The target is a DUF2442 domain-containing protein from Caldilineaceae, or possibly one domain of it. Its binding site combines a strand with backbone available for hydrogen bonding, several hydrophobic and aromatic side chains on nearby helices and loops, and a few acidic residues.

Target sequence: MDRLLHPSSADIAGGYHTADPLTWPPEFVLAVTAVEHVAAHRLRLTFSDGYAREIDFEPFLTSSVHPQIRQFLDLENFLDFRLEDGDLVWGEYELCFAIADLYTGQL

Starting minibinder, 77 residues: QFKIYEPDEESIDELVPLAKIKFPKVRNWEVDEWYMEDYGGVIYVYFKFRDKKGNELTVMFSIDKNGDVRPFILRRQ

Predicted starting complex, target first:
Amino acid sequence: MDRLLHPSSADIAGGYHTADPLTWPPEFVLAVTAVEHVAAHRLRLTFSDGYAREIDFEPFLTSSVHPQIRQFLDLENFLDFRLEDGDLVWGEYELCFAIADLYTGQL
Amino acid sequence: QFKIYEPDEESIDELVPLAKIKFPKVRNWEVDEWYMEDYGGVIYVYFKFRDKKGNELTVMFSIDKNGDVRPFILRRQ
């Protein structure tokens, strides 16, 4: 029995995945499936639909005045991330971005 | 696109549906409490969501001086 098509399938998935995830059908579950450190505060994220992109977190971190956010300017703190339940998480959810915002790169 | 220039009770209430859109895992959770603070001219609004089992997540919105609203999960220690 063939598996159901994932959002990463050809033309249909490509159309959905280039648009704002907030407009997708609700049955699609968007998740972060892999994270790779590129350099400095730059991470390459892979999503459950197969899409991948690189995000530079430094502009977000430097523009924040919130001390709980600014602690991640320290690379040791920043690199201590993990995936949990499809979320990119620091600490015990001490910082977590909306996956849709990671997907579009709008931090 | 969503902007808040002067947070008031009505505009704060509109953030709850946005939190559930941005963080689907709290879609069926209830807001237990909320509060806000001013930090360096940025307004932070926190919604503590709780499910029936007692799991908690806090969604924070930052509202900058330009009225731009951005959501995060930000759990305090």
């Amino acid at each position: 029995m063939d598996r159901l098509l994932h959002p990463s399938s050809a033309d249909i998935a490509g159309g959905y995945h280039t648009a704002d995830p907030l407009t997708w059908p609700p049955e699609f579950v968007l998740a972060v499936t892999a994270v790779e450190h590129v350099a400095a505060h730059r991470l390459r994220l892979t999503f459950s639909d197969g899409y991948a992109r690189e995000i530079d977190f430094e502009p977000f971190l430097t523009s924040s005045v919130h001390p709980q956010i600014r602690q991640f300017l320290d690379l040791e703190n920043f690199l201590d991330f993990r995936l949990e339940d499809g979320d990119l998480v620091w600490g015990e959810y001490e910082l977590c971005f909306a996956i849709a915002d990671l997907y579009t790169g709008q931090l | 696109q969503f902007k808040i220039y002067e947070p008031d009770e009505e505009s704060i209430d509109e953030l709850v549906p946005l939190a559930k859109i941005k963080f689907p895992k709290v879609r069926n959770w209830e807001v237990d409490e909320w509060y806000m603070e001013d930090y360096g001219g940025v307004i932070y609004v926190y919604f503590k969501f709780r499910d029936k089992k007692g799991n908690e997540l806090t969604v924070m919105f930052s509202i900058d001086k330009n009225g731009d609203v951005r959501p995060f999960i930000l759990r305090r220690q």

The complexes here are computed models, and the outcomes are predictions rather than measurements.

At the start, the binder's fourth strand and following loop pair with the backbone of target Y93 and C96. Its first two strands cover target V65 and H66, while binder K22 and K25 form salt bridges with target D101 and D87. Each mutant changes the best binder so far, the template, and is compared with it.

The first mutant is G40Y+L74H. Both are loop positions: G40 only grazes target V65, while L74 rests against target H66 and L95. For this variant, binding probably deteriorates. Y40 reaches target V65 and H74 hydrogen-bonds to target Q68, but the leucine's packing is gone, and binder F23 loses target F97. The new polar contact may be poor compensation for that nonpolar burial.

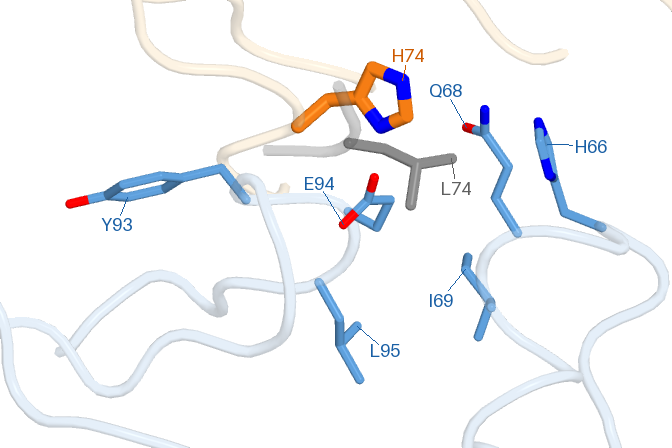
L74H beside target H66, Q68 and L95, with the old side chain gray, the new one orange and target residues blue. Each close-up shows one of several predicted models, with close polar atoms joined by dashes; only those that persist from model to model count as bonds in the text.

K22E+I73V changes the helix lysine that meets target L22, A98 and D101, and the fourth-strand isoleucine lying against target Y93 and C96. The predicted outcome is a loss of affinity. V73 keeps those partners and its backbone bond, but E22 puts a negative charge beside target D101, and binder K25 loses its salt bridge too. Repulsion is a plausible cause, though the valine may contribute.

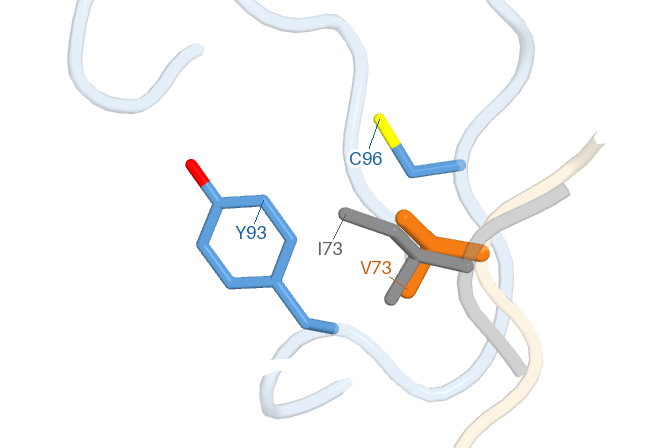
I73V beside target Y93 and C96.

In K25L+G40L, the loop lysine being replaced pairs with target D87 and hydrogen-bonds to target Y93, while G40 sits at the edge of target V65. This binder is predicted to bind more weakly than the template. L40 contacts the valine, but L25 finds no lasting partner. Added bulk at position 40 apparently cannot make up for the lysine's polar interactions.

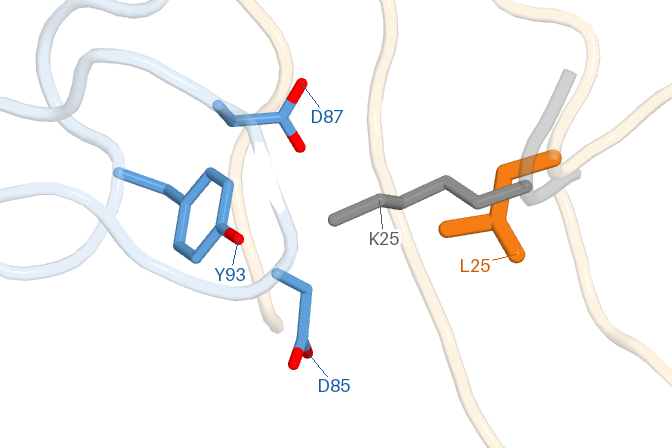
K25L with target D85, D87 and Y93.

F72L+I73D changes neighbors on the fourth strand, where F72 contacts target F60 and F97, and I73 contacts target Y93 and C96. Probably, this leaves the binder holding far less tightly. The model settles on no reliable arrangement, so there are no new contacts to read. I suspect that shrinking one hydrophobic side chain and charging the next undermines the strand pairing.

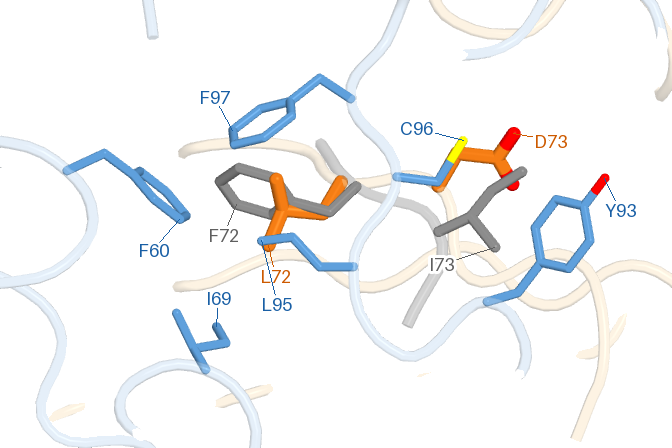
F72L+I73D among target F60, Y93, C96 and F97.

R70K+L74F changes the fourth-strand arginine, which lies against target L107 and hydrogen-bonds to its backbone, and the leucine beside target H66 and L95. For this mutant, binding probably improves. K70 preserves both interactions, F74 spreads across target H66, Q68 and I69, and binder Q77 picks up target Q68 and E94. The larger ring may fill this space better, although the two changes are not separated. This becomes the template.

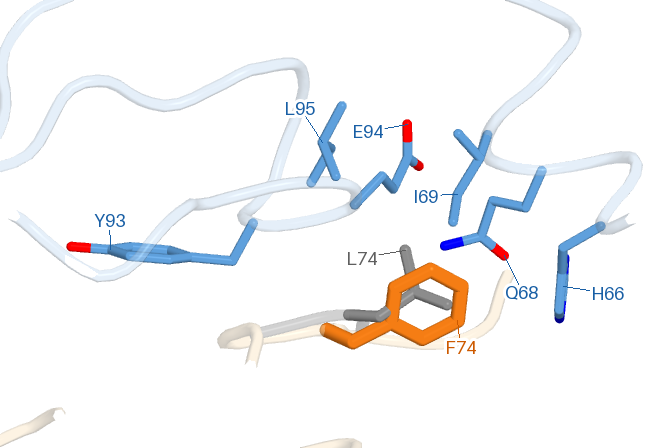
L74F with target H66, Q68, I69 and L95.

P17R+Y39I replaces a helix proline with no stable target contact and a first-strand tyrosine touching target V65, H66 and P67. The prediction is a gain of affinity. R17 also lacks a partner, and I39 retains only target V65 and H66, so the contacts do not explain the gain. Removing proline might steady the helix, and isoleucine generally suits a strand. Both changes are carried forward.

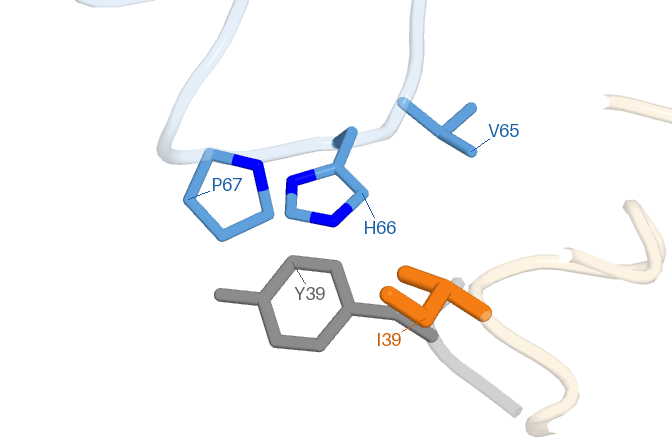
Y39I beside target V65, H66 and P67.

K22M+F23T+K70M+F74H reaches across the interface. K22 pairs with target D101, loop residue F23 covers target F97 and A98, K70 holds target L107, and F74 meets target H66, Q68 and I69. This binder is expected to bind far more weakly than the template. No dependable complex emerges. Giving up a salt bridge, a hydrogen bond and two phenyl rings together is presumably too much.

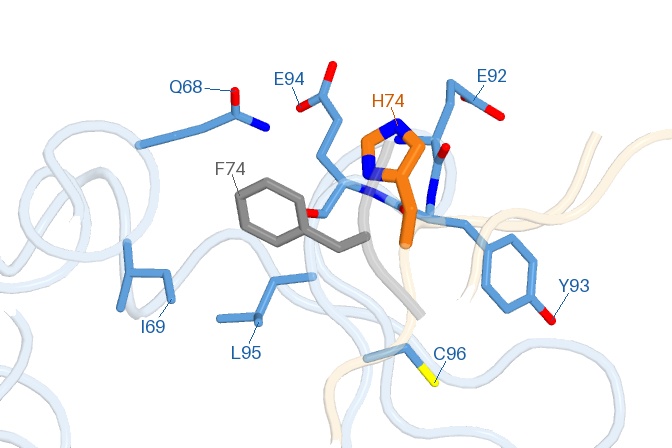
F74H near target Q68, I69 and L95, with the mutant laid onto the template's pose.

E6R+Y35F changes a loop glutamate and a first-strand tyrosine, neither in regular contact with the target. Probably, it leaves the binder holding about as tightly. Neither new side chain engages the target, which may be why even a charge reversal passes unnoticed. The template stays as it is.

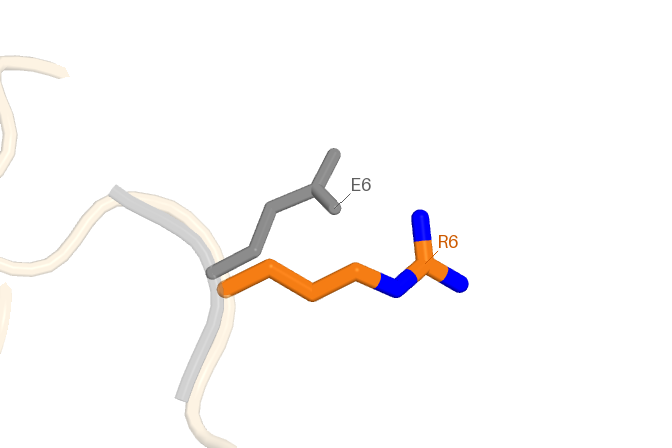
E6R, with no target residue near enough to draw.

In F2L+I39Y+K70T+F72I, loop residue F2 has no steady partner, I39 touches target V65 and H66, K70 holds target L107, and F72 sits among target F60, L95 and F97. Binding probably deteriorates for this variant. Y39 regains target P67, but T70 loses target L107, and I72 keeps only target F60. The shorter side chains on the fourth strand seem unable to span the same surface.

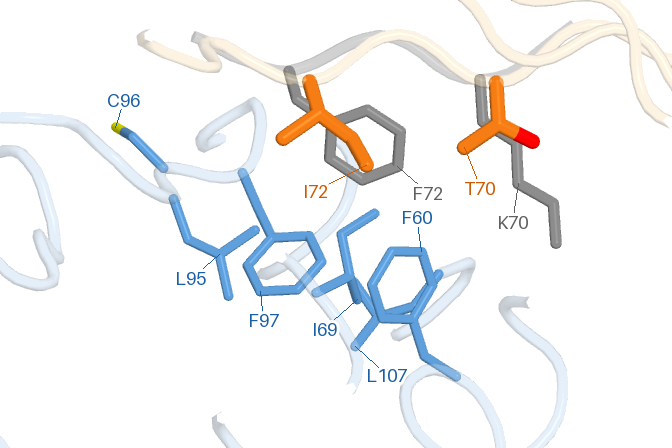
F72I and K70T with target F60, L95, F97 and L107.

Y35F+F72I combines a change at the noncontacting tyrosine with replacement of the ring against target F60, L95 and F97. The computed outcome is a loss of affinity. Of those three target residues, I72 now reaches only F97. Since Y35F made little difference alongside E6R, reduced packing at position 72 is the likelier cause.

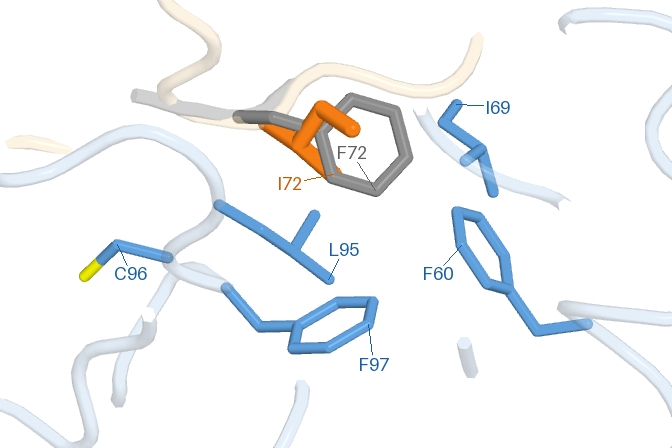
F72I among target F60, L95 and F97.

F23L+V42I+Y44L+R75M changes F23, against target F97 and A98; second-strand V42 and Y44, which together cover target V65 and H66; and R75, whose backbone bonds to target Q68 and Y93. Probably, this leaves the binder attached much less tightly. It shifts on the target: L23 disengages, I42 and L44 touch only target V65, and M75 lies against target E94 without the former hydrogen bonds. Losing two aromatic rings may help unseat it, but no single change can be blamed.

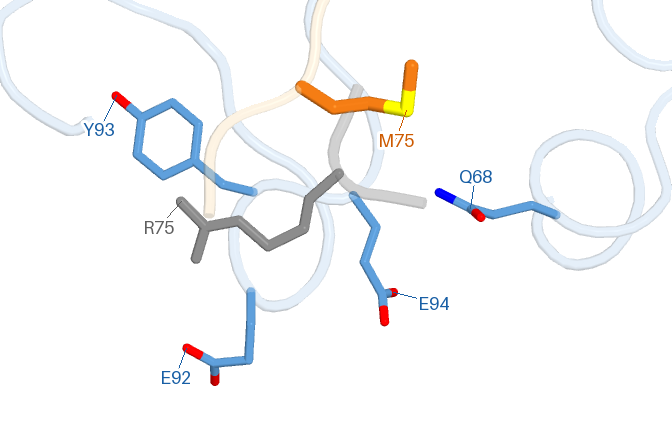
R75M with target Q68, Y93 and E94.

Y44F+F74L removes the hydroxyl from the ring over target V65 and H66, and restores leucine where F74 meets target H66, Q68 and I69. In the model, this binder binds more weakly than the template. F44 keeps both partners, but the binder moves, and L74 takes over I73's packing against target Y93 and backbone pairing with target C96. This looks like a slip of one residue, suggesting that F74 helps hold the strand in register.

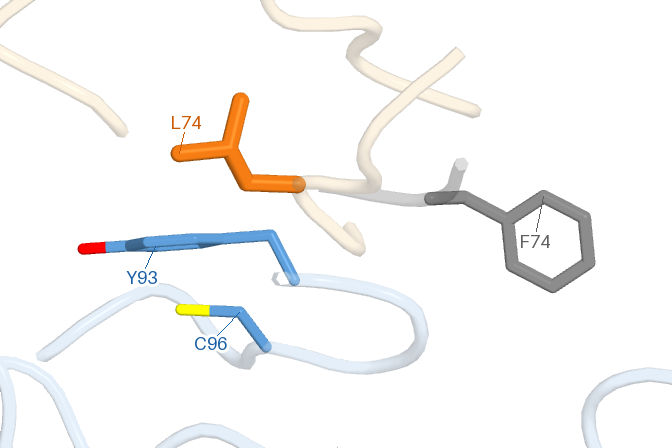
F74L beside target Y93 and C96, with the template laid onto the mutant's pose.

R27V+Y44M replaces a loop arginine that hydrogen-bonds to the backbone of target P26, along with the tyrosine over target V65 and H66. For this mutant, binding probably deteriorates sharply. V27 has no stable contact, and M44 retains only target H66. A flexible methionine may cover this target loop less well than a flat ring, though the lost hydrogen bond could matter too.

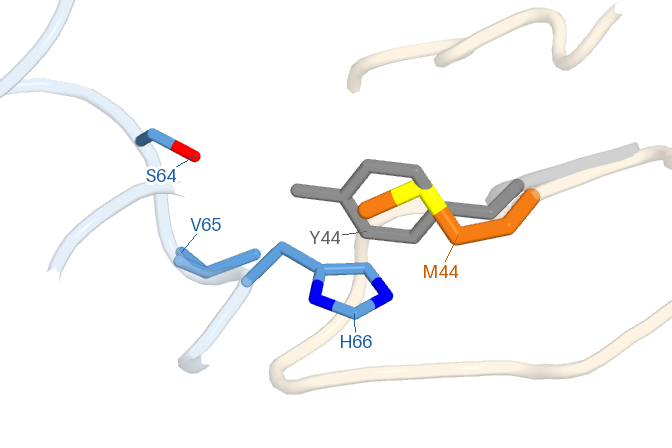
Y44M beside target S64, V65 and H66.

K70W+F74H changes the lysine at target L107 and the phenylalanine against target H66, Q68 and I69. The predicted outcome is a large loss of affinity. W70 finds no lasting partner, H74 merely brushes target Y93, and binder R75 and Q77 lose their backbone bonds to target Q68. The smaller, more polar histidine may fail to seat the binder's tail, while tryptophan does not reproduce the lysine's hydrogen bond.

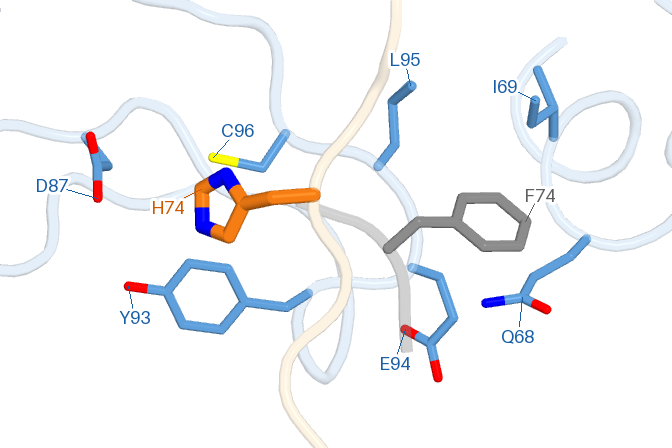
F74H with target Q68, I69, Y93 and L95.

In K20R+Y35F+Y44F+R75H, helix residue K20 and strand residue Y35 have no steady target contacts, Y44 covers target V65 and H66, and R75 bonds through its backbone to target Q68 and Y93. This binder is predicted to bind more strongly than the template. R20 and F35 remain unengaged, and F44 keeps its packing. H75 preserves both backbone bonds and also leans against target Y93, while binder F74 gains target E94. That extra packing could explain the improvement, but the credit belongs to the set, and all four changes enter the template.

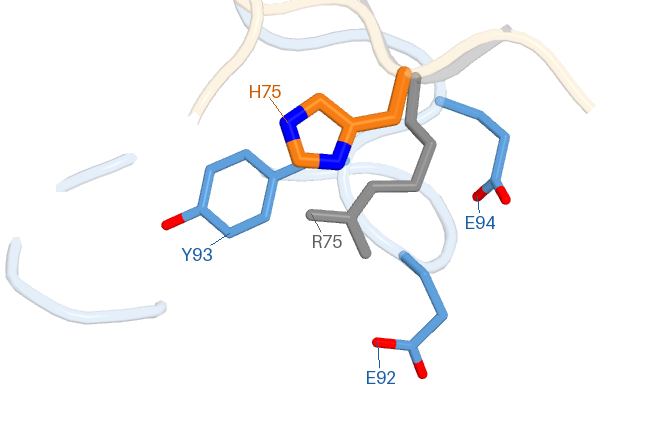
R75H beside target E92, Y93 and E94.

E37L+I39S+F44S+K70F changes first-strand E37, which skims target H66; I39 and F44, both over target V65 and H66; and K70, at target L107. Probably, it leaves the binder holding far less tightly. The model cannot place it with confidence. Two small polar serines would plausibly strip the cover from the target loop, and a phenylalanine side chain cannot supply the lysine's hydrogen bond.

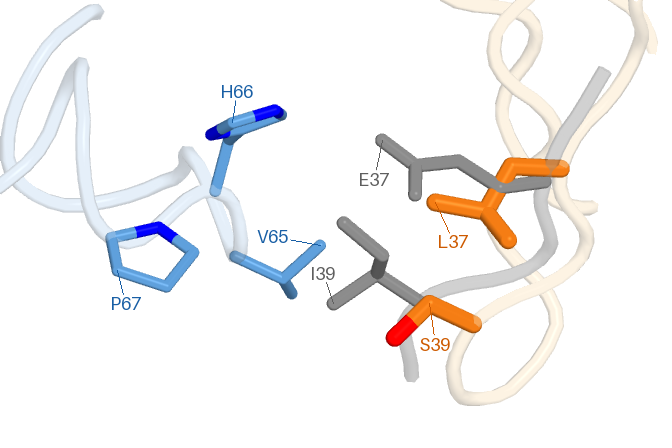
I39S and E37L near target V65, H66 and P67, with the mutant laid onto the template's pose.

The best design overall carries P17R+K20R+Y35F+Y39I+Y44F+R70K+L74F+R75H. Its interface is modeled with confidence, and its predicted binding is far better than that of the starting design.

Final sequence: QFKIYEPDEESIDELVRLARIKFPKVRNWEVDEWFMEDIGGVIFVYFKFRDKKGNELTVMFSIDKNGDVKPFIFHRQ

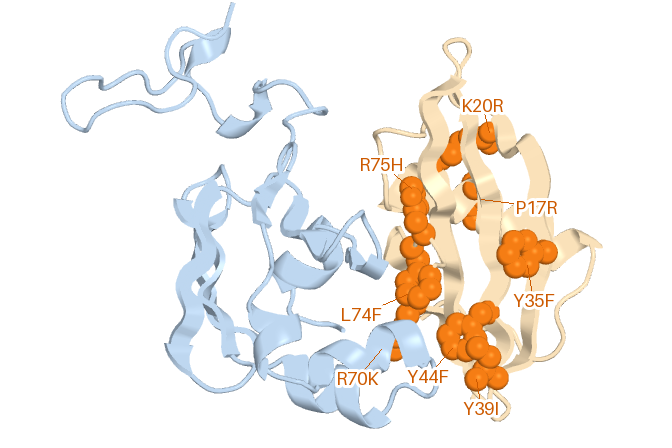
The whole final complex, with the target pale blue, the binder pale orange and side chains that differ from the start as orange spheres.

The predictions favor a binder that pairs its backbone with target C96 and Y93 through positions 73 and 75, then surrounds that pairing with packing. This means phenylalanine at 72 against target F60, L95 and F97, a hydrophobic residue such as isoleucine at 73, and phenylalanine at 74 against target H66, Q68 and I69. Histidine fits at 75, and lysine or arginine at 70 reaches the backbone of target L107. Over target V65 and H66, the favored cover is binder I39, V42 and a ring at 44, with Y46 hydrogen-bonding to the histidine. Binder F23 covers target F97 and A98, flanked by K22 pairing with target D101 and K25 with target D85 and D87.

Because the changes come in groups, the warnings are inferences. The predictions disfavor nonaromatic replacements at binder positions 23, 44 and 72, histidine at 74, acidic residues at 22 or 73, and loss of the long basic side chains at 25 and 70.